# Fitting a nanobody to ribosomal protein bL27

A lone phenylalanine sits on a strand of bL27, a large ribosomal subunit protein from Deinococcus radiodurans. It is the only aromatic residue in a glycine-rich site, which is the target for a 116-residue nanobody.

Target sequence: MAHKKGVGSSKNGRDSNPKYLGVKKFGGEVVKAGNILVRQRGTKFKAGQGVGMGRDHTLFALSDGKVVFINKGKGARFISIEAAQTEVAAD

Starting nanobody: QLQLVESGGGLVQAGGSMRLSCAASGSSDSYHDGWHRQAPGKQRELVAAIDDGSAQYDDSVKGRFTISRDNTKNTVYLQMNSLKVEDTAVYYCARWVLGDDLRIYWGQGTQVTVSS

In silico complex, binder last:
């Protein structure tokens, strides 16, 4: 018998949700509001204009536009959205 | 369940001021709030956004618009000063809810018309 409980104690799964860390959109890519830009464990990239940050440090677009990476000194890197130029109406 | 309702829009003369309100009904654990606007014939654009730590603004409204949030009333505000004709648009509030998936909730929009 064992167990239990308990047992399993034991069988705590590790984090089983495979969220792939990394940059998901690169400079120059066009994105829509809500697109994920970076999944990261810490704040290697920081949220610039048009970008929000979630509790898990995920960066996401707040607006439609083009992704821009901006380097600030001391290793600080920001991701911003440059608003898309107004296009003639799509259908 | 989450609903956003804008109010406060209308007609105002250039140089004037107006405050928009967006009341949220429903709970959210982790979220950002913002205001977008869409002028006739143009794409919707971000005007301002706020989270727990800071606010950001589009360059065209910096110094003139202020976003604020009252968590006890679950309401976000956009104070618009020194209004210009080009600020004429439908203004939408938005809430970005950060859960397992990212969800965006939009209000119905409120018209702001700035006359010269």

Every structure and change in binding here is computed, not measured. Each step mutates the working design, the best variant so far. Numbering runs sequentially along each chain and follows no antibody scheme; CDR1 to CDR3 are the nanobody's binding loops.

## Step 1: Positions 32, 57 and 96

Binder histidine 32 goes to phenylalanine, tyrosine 57 to threonine and tryptophan 96 to leucine. All told, the variant is predicted to bind far more weakly and is dropped.

Beforehand, binder His32 and Trp96 both lean on target Phe60, while His32 and the Tyr57 backbone hydrogen-bond to the target's Met53 backbone and Gln49, respectively. Losing a polar ring and a broad aromatic face could be costly, but the variant cannot be placed reliably, and no single mutation can be blamed.

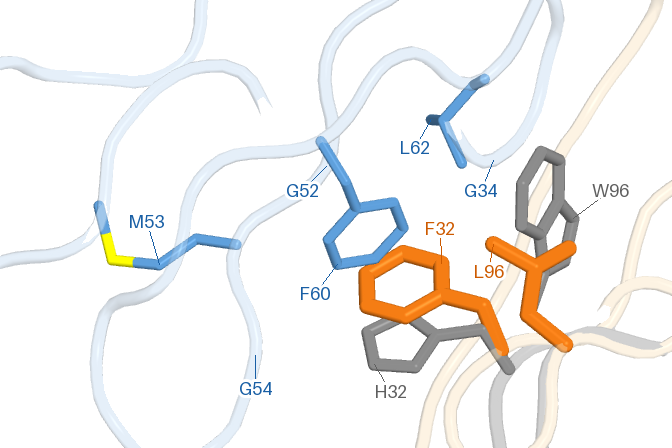
Histidine 32 to phenylalanine and tryptophan 96 to leucine, with the old binder overlaid on the new pose: old side chains gray, new ones orange, and target residues including Met53, Phe60 and Leu62 blue. These views use one predicted model apiece and draw its polar contacts as dashes; the text counts only contacts that most of the models share.

## Step 2: Position 30

Let's talk about serine 30 to aspartate, in CDR1. It greatly helps predicted binding and enters the working design.

Serine only rests against target Arg55. Aspartate also reaches target Gly54 and hydrogen-bonds to the Arg55 backbone. Next door, binder Asp29 gains a salt bridge and a backbone hydrogen bond with the same arginine, suggesting that the loop as a whole sits better.

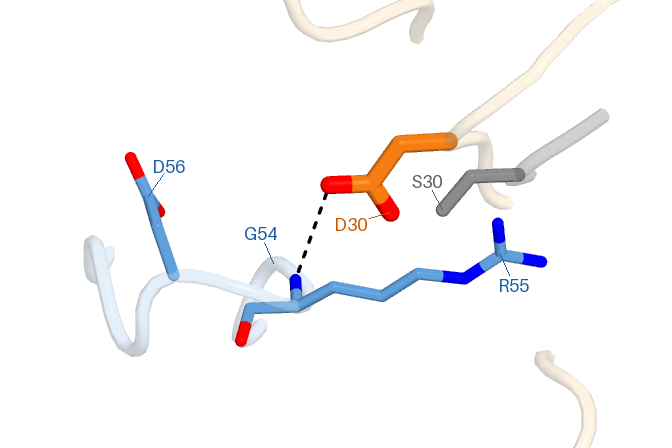
Serine 30 to aspartate, beside target Gly54, Arg55 and Asp56.

## Step 3: Positions 58, 101 and 104

Binder aspartates 58 and 101 go to asparagine, and isoleucine 104 to tryptophan. Against the working design, the variant loses heavily on predicted affinity and is set aside.

The aspartates have little or no contact with the target, whereas binder Ile104 lies against target Ala33 and Gly34. Tryptophan may be too bulky there, though without a dependable model of the complex that is a guess.

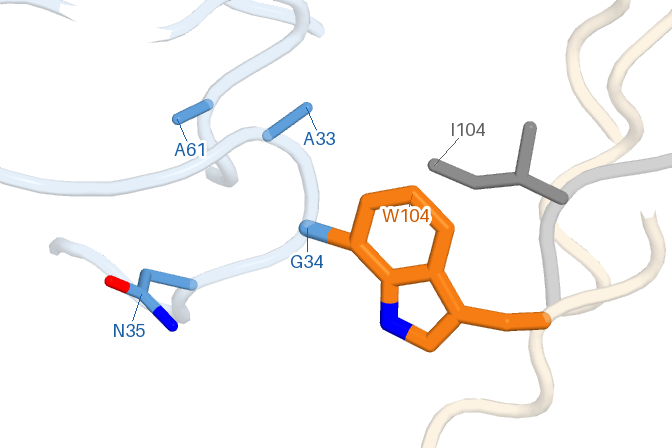
Isoleucine 104 to tryptophan, near target Ala33, Gly34, Asn35 and Ala61.

## Step 4: Positions 32, 55 and 102

With the working design as the baseline, mutating histidine 32 to tryptophan, alanine 55 to threonine and leucine 102 to valine slightly raises predicted affinity. All three carry forward.

Binder Trp32 keeps histidine's hydrogen bond to the target's Met53 backbone and spreads beyond Phe60 onto Gly52 and Leu62. Binder Val102 touches the same residues as leucine, and position 55 stays clear of the target. Tryptophan's larger ring is the likeliest contributor, but it is not tested alone.

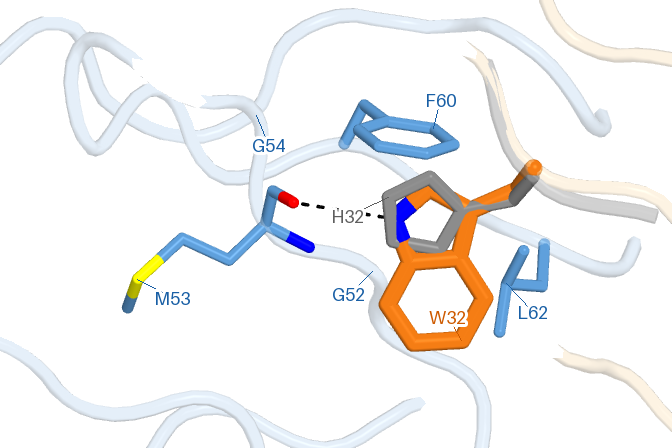
Histidine 32 to tryptophan, with target Gly52, Met53, Phe60 and Leu62.

## Step 5: Position 56

All told, the glutamine 56 to leucine variant is expected to bind about as well as the working design, so glutamine stays.

This CDR2 glutamine hydrogen-bonds to the backbone of target Gly50 and Val51. Leucine cannot, and merely grazes that region, while binder Lys42 picks up contacts along the target's tail. Either the bonds matter little or the new contacts compensate.

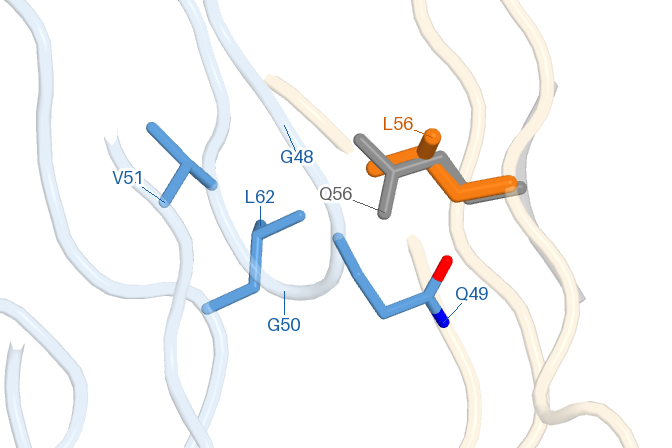
Glutamine 56 to leucine, beside target Gly48 through Val51 and Leu62.

## Step 6: Positions 32 and 98

Let's talk about binder tryptophan 32 to phenylalanine with leucine 98 to tryptophan. The pair badly hurts modelled binding and is not kept.

Phe32 lacks the ring NH needed to bond to the target's Met53 backbone. Binder Trp98 extends past leucine's partners, target Gly54 and Phe60, onto Arg55 and Asp56, and binder Asp29 loses its hold on that arginine. Either change could explain the drop.

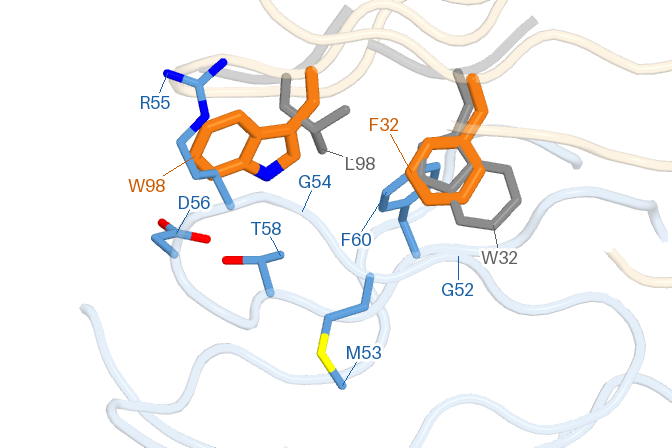
Tryptophan 32 to phenylalanine and leucine 98 to tryptophan, with target Met53, Arg55, Asp56 and Phe60.

## Step 7: Position 102

Against the working design, the valine 102 to glutamine variant loses by a wide margin on computed affinity. Valine remains.

From CDR3, valine covers target Gly34, Ile36 and Phe60; glutamine retains only Ile36. Backbone hydrogen bonds from binder Tyr57 and Asp100 also vanish, although polar contacts form elsewhere. An amide seems a poor match for this greasy patch.

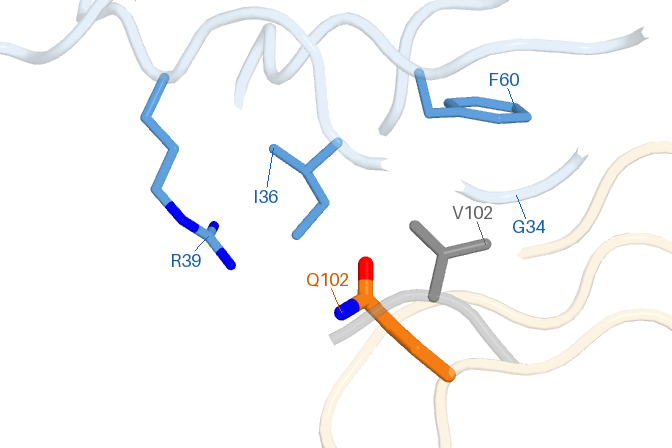
Valine 102 to glutamine, with target Gly34, Ile36, Arg39 and Phe60.

## Step 8: Positions 56 and 100

With the working design as the baseline, mutating both glutamine 56 and aspartate 100 to tyrosine lowers predicted affinity. Neither is retained.

Binder Tyr56 rests on target Gln49 and Gly50 without glutamine's hydrogen bonds, and its neighbor Tyr57 loses its backbone bond to Gln49. Binder Tyr100 keeps the backbone bond to target Arg39 and adds contact with target Tyr20. That points tentatively to position 56.

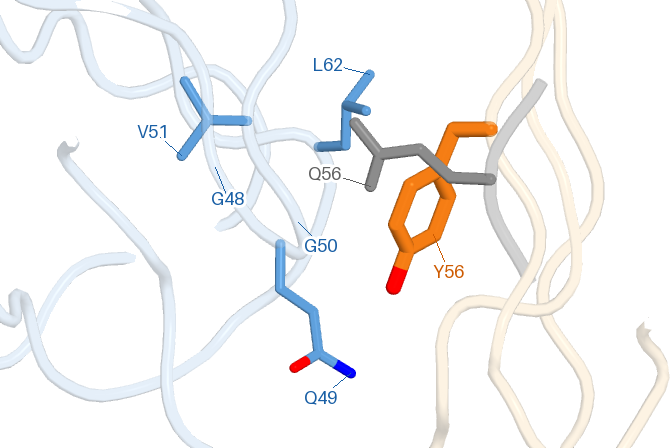
Glutamine 56 to tyrosine, beside target Gln49, Gly50 and Val51.

## Step 9: Positions 29 and 100

Binder aspartate 29 goes to serine and aspartate 100 to glutamate. All told, predicted binding is about the same, and the working design stands.

Ser29 keeps the backbone bond to target Arg55 but gives up the salt bridge. Meanwhile, the longer Glu100 reaches target Lys19, and binder Asp101 forms a salt bridge with target Arg39. The gains and losses may cancel.

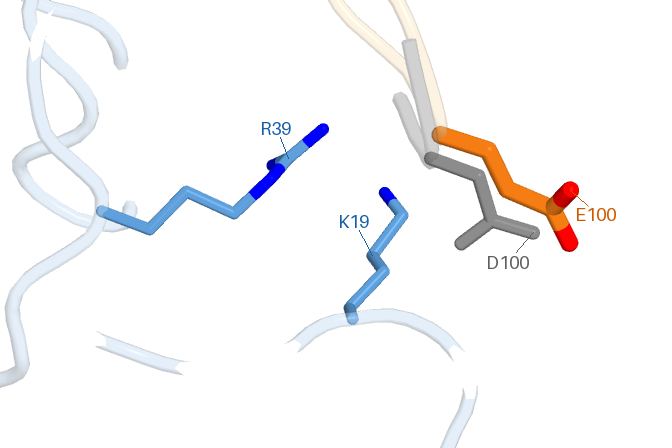
Aspartate 100 to glutamate, with target Lys19 and Arg39.

## Step 10: Positions 30 and 98

Let's talk about binder aspartate 30 to asparagine with leucine 98 to valine. They leave predicted binding essentially unchanged and are not adopted.

Asn30 still hydrogen-bonds to the target's Arg55 backbone, though it loses contact with Gly54. Val98, like leucine, meets target Gly54 and Phe60. A negative charge at binder position 30 therefore looks dispensable, at least in this pairing.

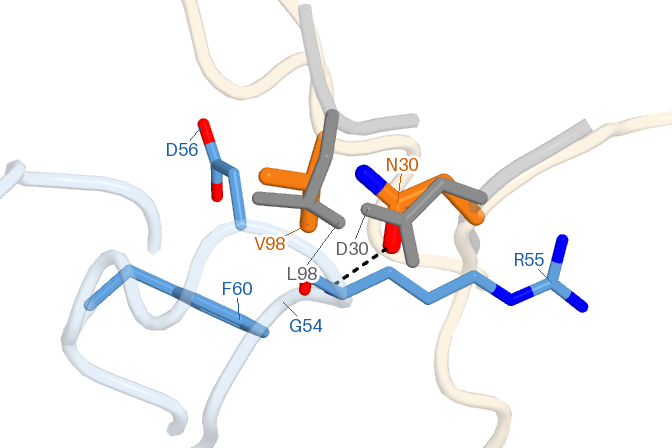
Aspartate 30 to asparagine and leucine 98 to valine, with target Gly54, Arg55 and Phe60.

## Step 11: Positions 28 and 96

Binder serine 28 goes to alanine and tryptophan 96 to tyrosine. Against the working design, the variant wins narrowly on predicted affinity and takes its place.

Tyr96 preserves the aromatic contact with target Phe60 and Leu62 and adds a hydrogen bond to the Leu62 backbone, while binder His36 loses its own bond there. This trade may be why the gain is small. Position 28 makes no lasting contact, though an indirect effect remains possible.

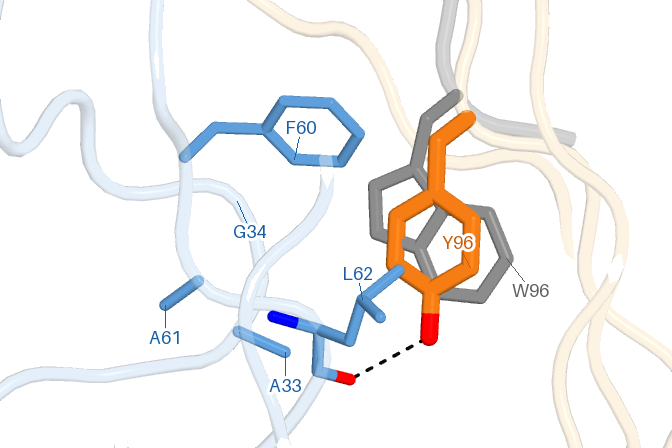
Tryptophan 96 to tyrosine, with target Phe60, Ala61 and Leu62.

## Step 12: Positions 56 and 102

With the working design as the baseline, glutamine 56 to histidine plus valine 102 to leucine lowers expected affinity. Both are discarded.

Glutamine here bonds to the backbone of target Gly48, Gly50 and Val51. Histidine keeps only the last bond, and binder Tyr57 again lets go of target Gln49. Binder Leu102 retains valine's contacts and adds target Ile36, so histidine is the more obvious suspect, although like charges also draw close elsewhere.

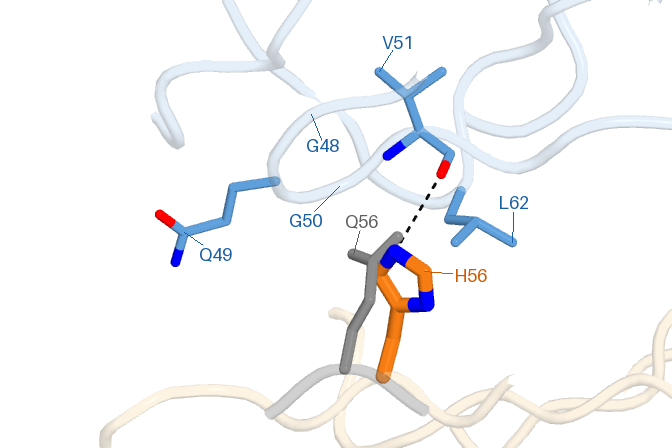
Glutamine 56 to histidine, beside target Gly48, Gly50, Val51 and Leu62.

## Step 13: Position 98

All told, the leucine 98 to tryptophan variant is predicted to bind far more weakly, so the binder keeps leucine.

Leucine touches only target Phe60, while tryptophan sprawls onto Ile36, Gly54, Arg55, Asp56 and Thr58 as well. As in step 6, binder Asp29 loses its salt bridge and backbone bond to target Arg55. Here tryptophan alone is responsible, probably by crowding CDR1 out of position. More contact need not mean a better fit.

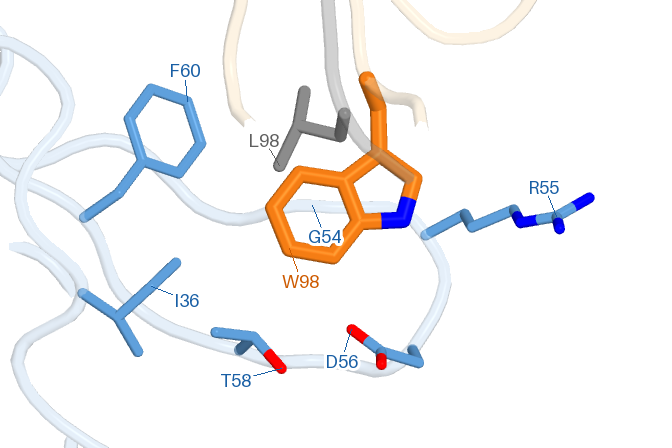
Leucine 98 to tryptophan, with target Ile36, Arg55, Asp56, Thr58 and Phe60.

## Step 14: Positions 30 and 56

Let's talk about binder aspartate 30 to glutamine with glutamine 56 to tyrosine. The combination hurts computed binding and is left behind.

Gln30 reproduces aspartate's contacts with target Gly54 and Arg55. Tyr56 repeats step 8: glutamine's hydrogen bonds disappear, along with the one between binder Tyr57 and target Gln49. The recurrence suggests that a ring fits poorly against this target loop.

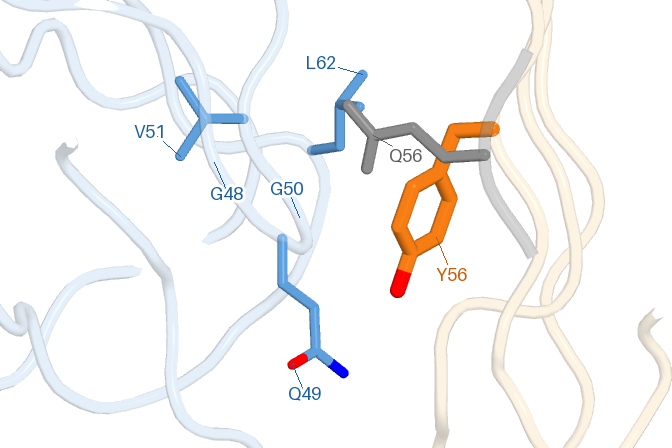
Glutamine 56 to tyrosine, with target Gly48 through Val51 and Leu62.

## Step 15: Positions 51, 53 and 55

In CDR2, aspartate 51 goes to asparagine, glycine 53 to aspartate and threonine 55 to alanine. Against the working design, the variant roughly ties on predicted affinity and is not taken up.

Before and after, binder residue 51 just brushes target Met53, and the other two have no stable partner. These peripheral positions appear tolerant of change.

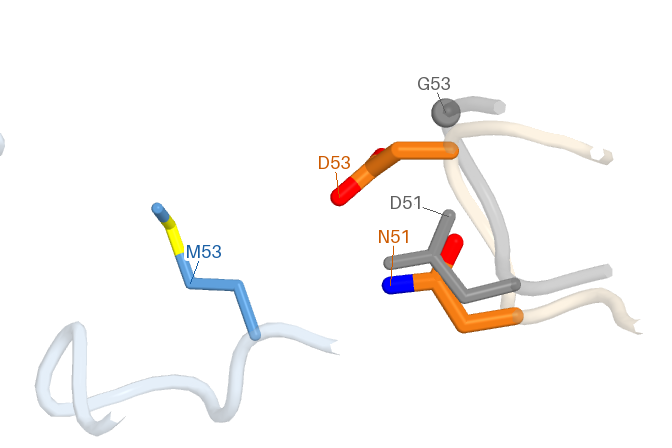
Aspartate 51 to asparagine and glycine 53 to aspartate, with target Met53.

## What the target wants

The best design is the one from step 11, predicted to bind far more strongly than the start. It differs by Ala28, Asp30, Trp32, Thr55, Tyr96 and Val102.

Final sequence: QLQLVESGGGLVQAGGSMRLSCAASGSADDYWDGWHRQAPGKQRELVAAIDDGSTQYDDSVKGRFTISRDNTKNTVYLQMNSLKVEDTAVYYCARYVLGDDVRIYWGQGTQVTVSS

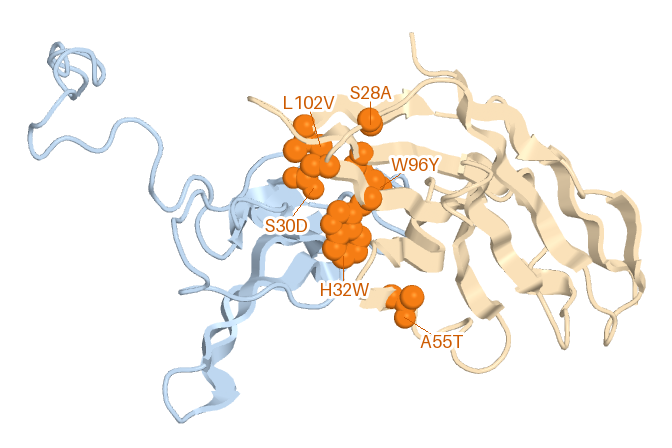
The final complex, with the target pale blue, the binder pale orange and side chains that differ from the start as orange spheres.

The predictions favor surrounding target Phe60 and Leu62 with nonpolar surface. At binder positions 32 and 96, they lean toward aromatics that can also hydrogen-bond to the target backbone, tryptophan and tyrosine respectively, though neither is tested alone. At 98, 102 and 104, they favor moderately sized aliphatic side chains.

Around that core, the preferred contacts are polar. The clearest predicted gain comes from binder Asp30, bonded to the backbone of target Arg55, and asparagine appears an acceptable substitute. Binder Gln56 suits the exposed backbone from target Gly48 to Val51, although leucine ties with it.

On the binder, the predictions argue most firmly against tryptophan at 98 and glutamine at 102. More tentatively, since these come only alongside other mutations, they disfavor rings at 56, phenylalanine at 32 and tryptophan at 104.